Researcher: The target is the exodeoxyribonuclease 7 small subunit from Alphaproteobacteria: MTKPETSPLPENFEQAMGELETIVRQLESGQDSLENSISLYERGIQLKKYCENQLEDAQMKIEKLTFDALGAPAKSETLK

The starting design is a 78-residue minibinder: MKKKKLKKLKKKVIKPFKKIISLIIEQNSFFKSAASGNGDIEEVSKEIDKQNKELKKTEKEFKKSLKEFKKEVKKEKQ

A model of the two together, with the target as the first chain:
């Protein structure tokens, strides 16, 4: 007896957001069983974490550009 | 009644979950603006830091609410 199924991560930010919006609609409908509601929230945690990682990477790029635009020594260029 | 408590707990989880989604959408819009704009980078960075603090706060609320909901669902199955 094996349960190898895991939910795959989304391919991109837009796909992740689409799944999150669908999850919210399902939860708000009130039609889900309690077990299904837990599964939807757990999927939501995975999608949220994916989205946060994508945004964190983008924020690091913006901070690097801001530092370089100020003409300071390239401190953040070497932090990779 | 226990089902009323579970419905209330489920509702407690939905609220911070929706807020997290709204914050993520807002932050993505700010990053898109920063990629195309040049005069607002410092202001965008400050707003993103504010959003990240709110995300972390709301995430804690979400995780606590979800943990409580899962615990009560498990008790119901017994």
């Amino acid at each position: 007896m094996t349960k190898p199924e895991t939910s795959p991560l989304p391919e991109n930010f837009e796909q992740a957001m689409g799944e999150l919006e669908t999850i919210v609609r399902q939860l708000e409908s009130g039609q889900d069983s309690l077990e299904n509601s837990i599964s939807l929230y757990e999927r939501g945690i995975q999608l949220k974490k994916y989205c946060e990682n994508q945004l964190e990477d983008a924020q690091m790029k913006i901070e690097k550009l801001t530092f370089d635009a100020l003409g300071a020594p390239a401190k953040s260029e070497t932090l990779k | 009644m226990k089902k009323k408590k579970l419905k209330k707990l489920k509702k407690k989880v939905i609220k911070p979950f929706k807020k997290i989604i709204s914050l993520i959408i807002e932050q993505n819009s700010f990053f898109k603006s920063a990629a195309s704009g040049n005069g607002d980078i410092e202001e965008v960075s400050k707003e993103i830091d504010k959003q990240n603090k709110e995300l972390k706060k709301t995430e804690k609320e979400f995780k606590k609410s979800l943990k409580e909901f899962k615990k009560e669902v498990k008790k119901e199955k017994q």

What does the site look like?

Modeller: All structures and binding outcomes here are computed, not measured. The binder's two helices lie along a largely hydrophobic, helical face of the target. On the first, binder Phe17 sits among target Leu20, Ile23, Val24, Leu27, Tyr41 and Gly44. Binder Val13 and Ile14 also meet target Tyr41, while binder Ile24 and Phe31 cover a stretch that includes target Cys51, Leu55 and Gln59.

On the second helix, binder Phe62, Leu66, Phe69 and Val73 cover target Leu34, Ile38, Tyr41 and Ile45. Salt bridges join binder Lys18, Glu59, Lys70 and Lys77 to target Glu28, Lys48, Glu42 and Glu35, respectively.

Researcher: Call the best design so far the parent. What does F69R do to the starting parent?

Modeller: Predicted affinity stays about the same, so the edit is not kept. Binder Phe69 touches target Leu34, Ser37, Ile38 and Tyr41, whereas arginine retains only Leu34. The binder shifts, and its first helix gains some contacts and loses others, which may offset the missing ring.

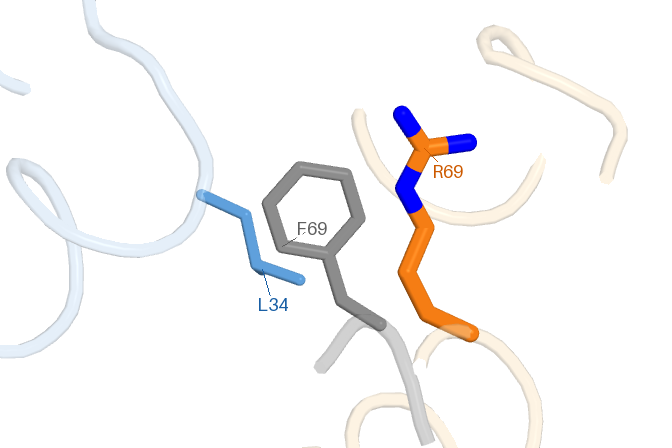
F69R beside target Leu34, with the old binder laid onto the new pose, the old side chain gray, the new one orange and the target blue. Only one of the repeated predictions is pictured each time, with dashes for its possible hydrogen bonds; the description keeps to bonds found in a majority of the models.

Researcher: What about K77N?

Modeller: There is little change in predicted affinity, and the parent stays. Near the binder's end, the salt bridge from Lys77 to target Glu35 gives way to a hydrogen bond from asparagine. A neutral polar partner seems sufficient there.

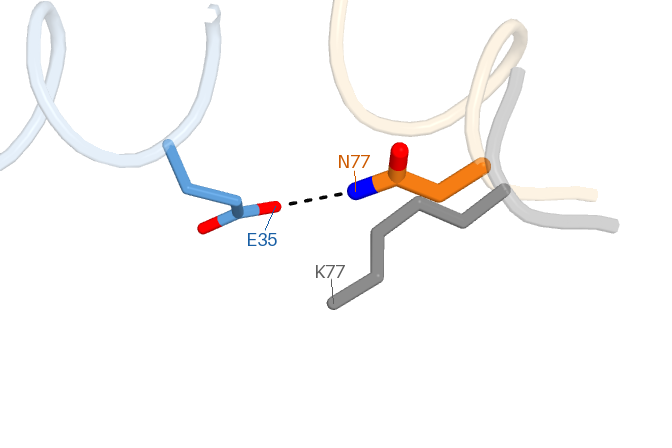
K77N with target Glu35.

Researcher: And K46R?

Modeller: Predicted affinity holds level, so Lys46 remains. Neither side chain at this second-helix position steadily touches the target. Binder Lys10 gains a hydrogen bond to the backbone of target Leu27 and a salt bridge to target Asp32, without evident benefit.

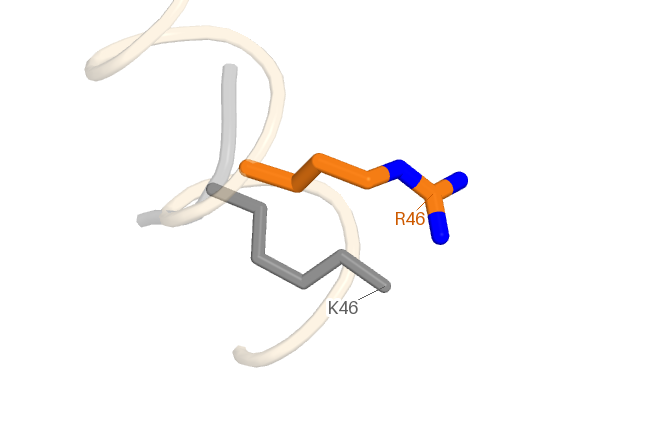
K46R, with no target residue close enough to draw.

Researcher: How does L6M+E59L fare?

Modeller: Predicted affinity decreases, and both edits are dropped. In the parent, binder Leu6 grazes target Leu34, and binder Glu59 forms a salt bridge with target Lys48 while lying near target Glu52. The new design cannot be placed reliably, so its contacts are unknown. Leucine cannot form that bridge, which is a plausible cost, but either edit could be responsible.

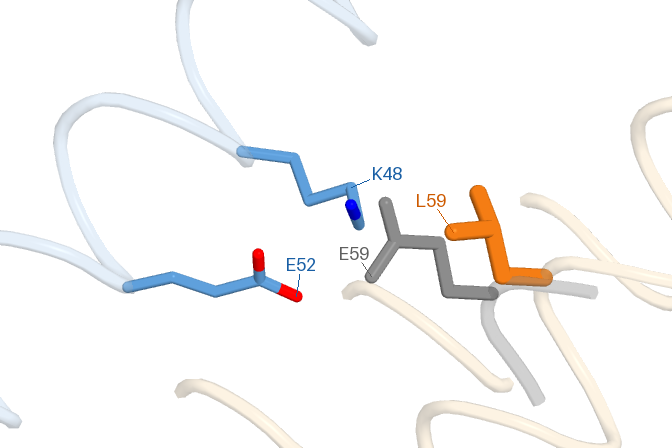
E59L with target Lys48 and Glu52.

Researcher: What happens with L66P?

Modeller: Predicted affinity is essentially unchanged, and the parent stands. Binder Leu66 rests against target Tyr41 and Ile45; proline keeps only Tyr41, and some first-helix contacts with that tyrosine disappear. Proline usually strains a helix too, so the contacts do not explain this tolerance.

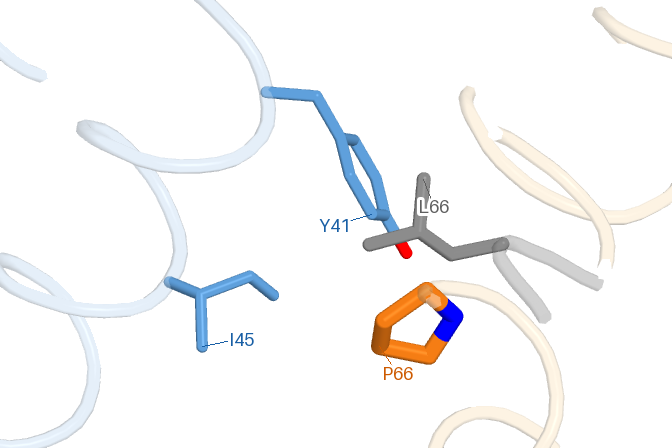
L66P with target Tyr41 and Ile45.

Researcher: What does E42Q do?

Modeller: It leaves predicted affinity about where it is and is not adopted. Binder position 42 has no lasting target contact, charged or neutral. Binder Lys10, Ile14 and Ile21 pick up contacts, but these apparently add little.

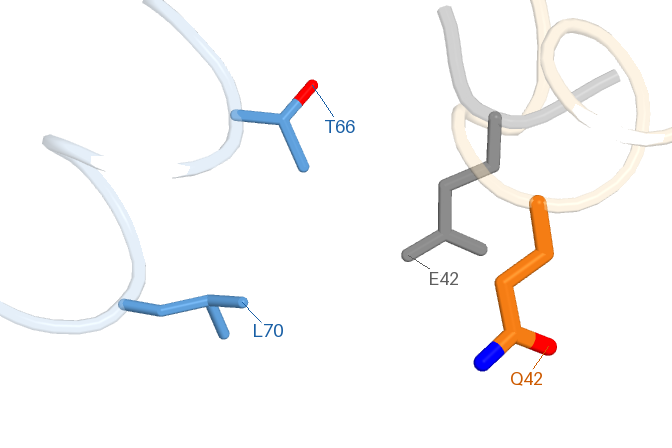
E42Q with target Thr66 and Leu70.

Researcher: And L66M?

Modeller: Predicted affinity is similar to the parent's, so leucine stays. Methionine keeps target Tyr41 and trades target Ile45 for Ile38. Together with the proline design, this suggests that binder position 66 needs no exact shape.

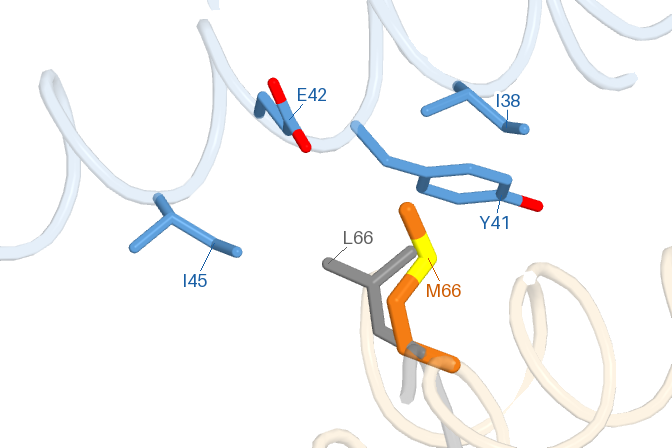
L66M with target Ile38, Tyr41, Glu42 and Ile45.

Researcher: What about L55I?

Modeller: Predicted affinity hardly moves, and the edit is left out. Both leucine and isoleucine at binder position 55 only brush target Glu52, so moving the side chain's branch probably alters little at the interface.

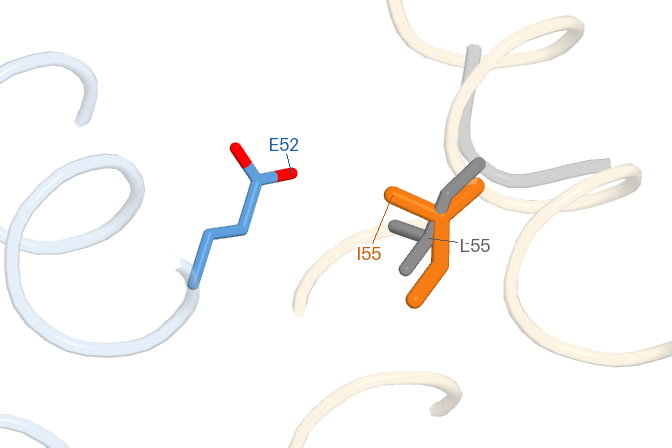
L55I with target Glu52.

Researcher: How does F17N+I20A compare?

Modeller: Predicted affinity decreases, so the parent is retained. Binder Phe17 fills the hydrophobic patch around target Leu20, Val24 and Tyr41, and binder Ile20 lies against target Lys48. No dependable arrangement emerges for the edited design. A small polar asparagine probably suits that patch poorly, but alanine also removes hydrophobic surface, and the effects cannot be separated.

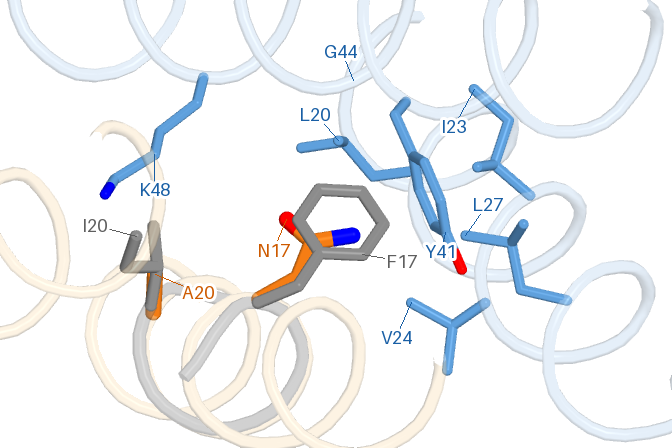
F17N+I20A with target Leu20, Ile23, Val24, Leu27, Tyr41, Gly44 and Lys48.

Researcher: What happens with I14L?

Modeller: Predicted affinity increases greatly, and this design becomes the parent. On the first helix, binder Ile14 lies against target Leu27 and Tyr41. Leucine lies against target Leu27 and Glu28 instead, keeping the backbone hydrogen bond to Tyr41.

The two residues are equal in size, but leucine branches farther from the backbone and generally suits a helix better. It may fit this surface more comfortably or steady the helix that carries binder Phe17. The modest contact change alone does not explain so large a gain.

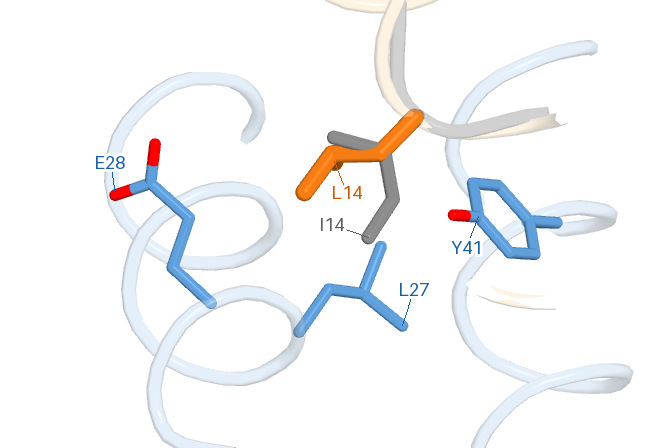
I14L with target Leu27, Glu28 and Tyr41.

Researcher: What does I48V+K70E do on that parent?

Modeller: The pair decreases predicted affinity and is discarded. Binder position 48 still touches target Gln59 as valine. Binder position 70 still touches target Ile38, but its salt bridge with target Glu42 becomes a close approach of two negative charges. Repulsion is the likelier cause, although no design isolates it.

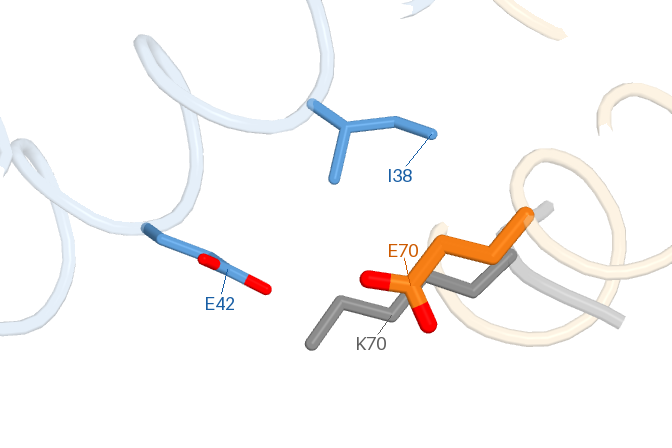
K70E with target Ile38 and Glu42.

Researcher: And V13F+E59D?

Modeller: Predicted affinity decreases, and neither edit is kept. Binder position 13 still meets target Tyr41. The shorter Asp59 keeps the salt bridge to target Lys48 and remains near target Glu52, but loses its snug contact with the lysine. Binder Lys10 and Leu14 lose backbone hydrogen bonds to target Tyr41, and binder Phe17 loses target Ile23. Crowding by the new ring, the acid's shorter reach, or both could account for this.

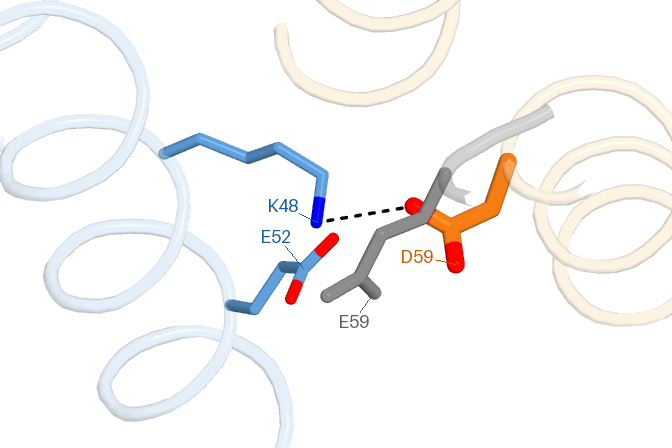
E59D with target Lys48 and Glu52.

Researcher: What about I21E?

Modeller: This edit decreases predicted affinity, so binder Ile21 stays. Both side chains touch target Leu20. The glutamate adds a hydrogen bond to the backbone of target Glu21 but also approaches that residue's negative charge, and binder Asn28 loses target Leu55. Placing an acid by a hydrophobic patch and another acid probably costs more than the bond returns.

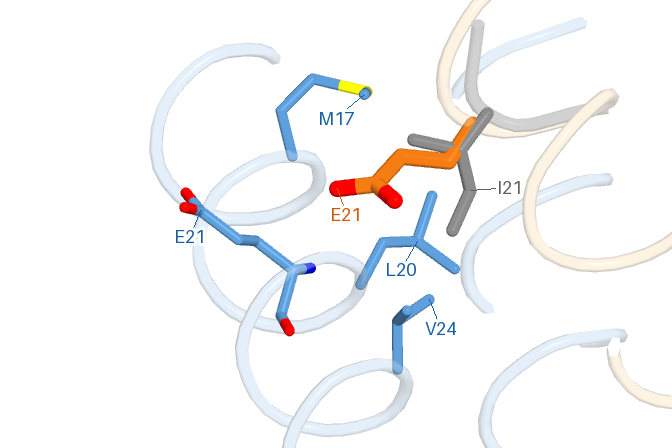
I21E with target Met17, Leu20, Glu21 and Val24.

Researcher: How does V73I fare?

Modeller: Predicted affinity decreases, and valine is retained. Either residue at binder position 73 contacts target Leu34 and Ile38, while the distant binder Asn28 loses target Leu55. The extra carbon may nudge the binder out of position, but the local contacts give no clear explanation.

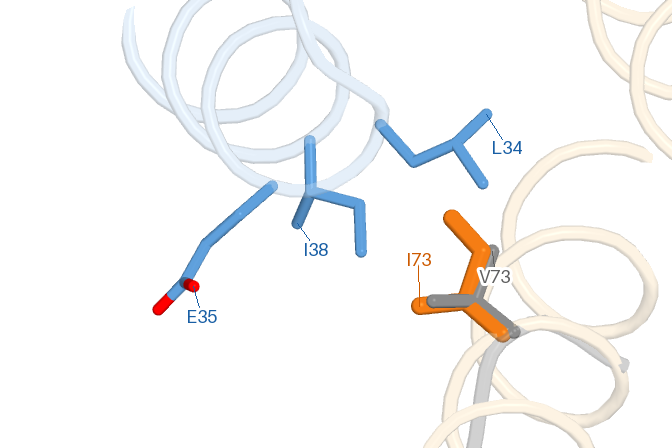
V73I with target Leu34, Glu35 and Ile38.

Researcher: What does F69S do?

Modeller: Predicted affinity remains much the same, as does the parent's standing. Here binder Phe69 touches target Leu34, Ser37 and Ile38, and serine keeps Leu34 and Ile38. Elsewhere, binder Lys10 and Leu66 gain contacts, while binder Lys10, Phe17 and Lys77 lose some. As with arginine, the interface seems able to adjust to losing this ring.

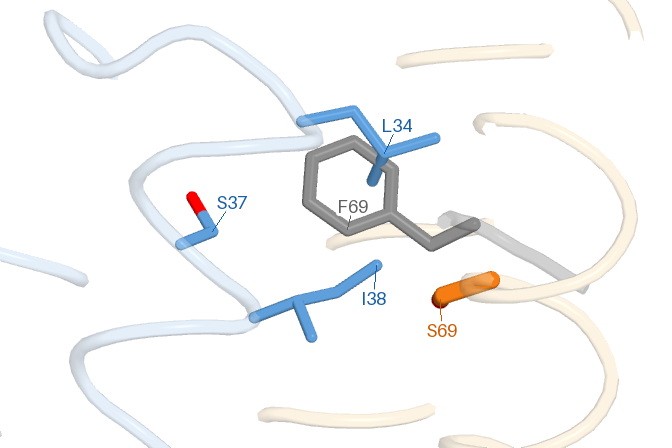
F69S with target Leu34, Ser37 and Ile38.

Researcher: And V13A?

Modeller: Predicted affinity increases, so V13A joins I14L in the parent. Alanine still touches target Tyr41, as valine does. A methyl group may be all this spot needs, and alanine favors a helix more than valine. That fits the decrease in the design containing V13F, though that design also carries another edit.

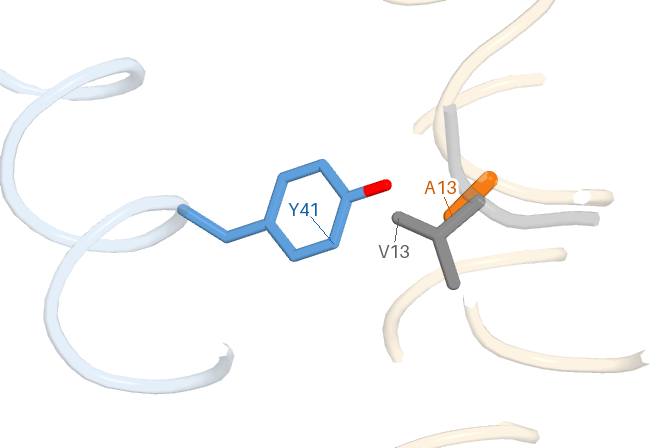
V13A with target Tyr41.

Researcher: What happens with I24L+F31L?

Modeller: Together they increase predicted affinity, and both enter the parent. Binder position 24 keeps target Met17 and Cys51 while exchanging target Phe13 for Lys48. Binder position 31 keeps target Leu55, Gln59 and Ile62 but loses Ala58. Binder Ala35 now reaches target Ile62 and binder Ile41 reaches target Glu63, while binder Asn52 loses its hydrogen bond to target Gln59. The leucines may let this end of the first helix settle better, but neither can be credited alone.

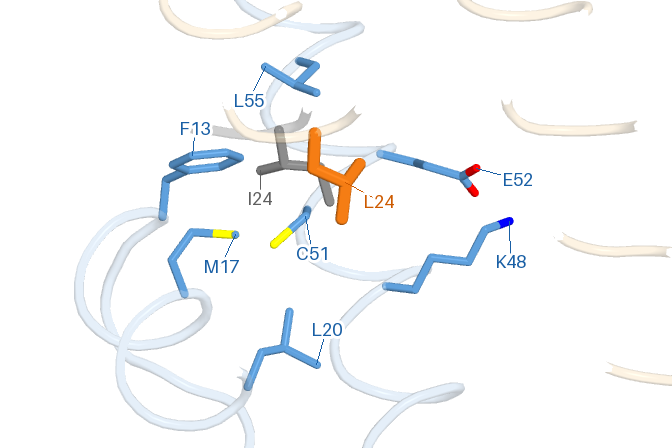
I24L with target Phe13, Met17, Leu20, Lys48, Cys51, Glu52 and Leu55.

Researcher: What about I25R?

Modeller: No clear change in predicted affinity results, so binder Ile25 remains. Arginine preserves the contact with target Met17 and adds a salt bridge to target Glu21. The cost of ordering a flexible side chain and displacing water may cancel that attraction.

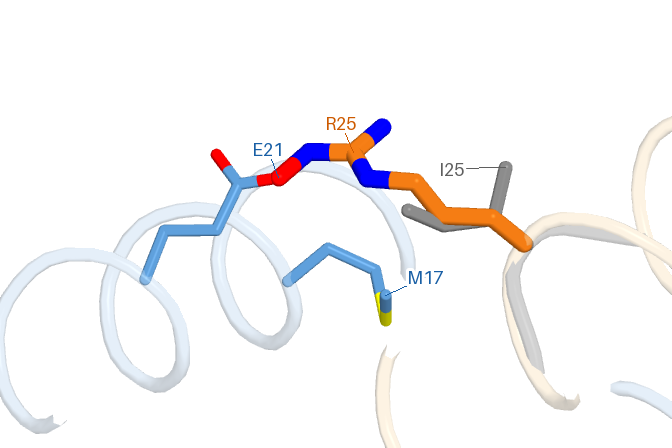
I25R with target Met17 and Glu21.

Researcher: Which design is best overall?

Modeller: The one carrying V13A+I14L+I24L+F31L. Its predicted affinity is far higher than the starting design's, and its interface is modelled with confidence. Its sequence is: MKKKKLKKLKKKALKPFKKIISLLIEQNSFLKSAASGNGDIEEVSKEIDKQNKELKKTEKEFKKSLKEFKKEVKKEKQ

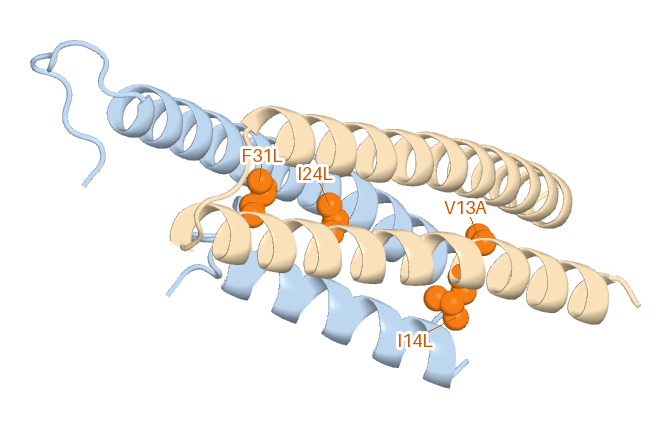
The whole final complex, with the target pale blue, the binder pale orange and side chains that differ from the start as orange spheres.

Researcher: What does this target want from a binder?

Modeller: The predictions favor a hydrophobic first-helix face built from residues that readily form helices. That means leucine at binder position 14 against target Leu27 and Glu28, a small alanine at 13 against target Tyr41, and leucines at 24 and 31, supported only as a pair. They also favor keeping binder Phe17 and Ile20, again judged together, and a nonpolar residue at 21 beside target Leu20.

On the second helix, they favor valine at 73 against target Leu34 and Ile38. Binder Glu59 and Lys70 appear worth keeping opposite target Lys48 and Glu42, though that evidence comes from paired edits. Binder positions 66 and 69 tolerate quite different side chains.

The predictions argue against an acid at binder position 21 and extra bulk at 73, and less certainly against an acid at 70, a large ring at 13 or a small polar residue at 17. Added salt bridges bring no clear gain; every increase in predicted affinity comes from reshaping hydrophobic side chains already at the interface.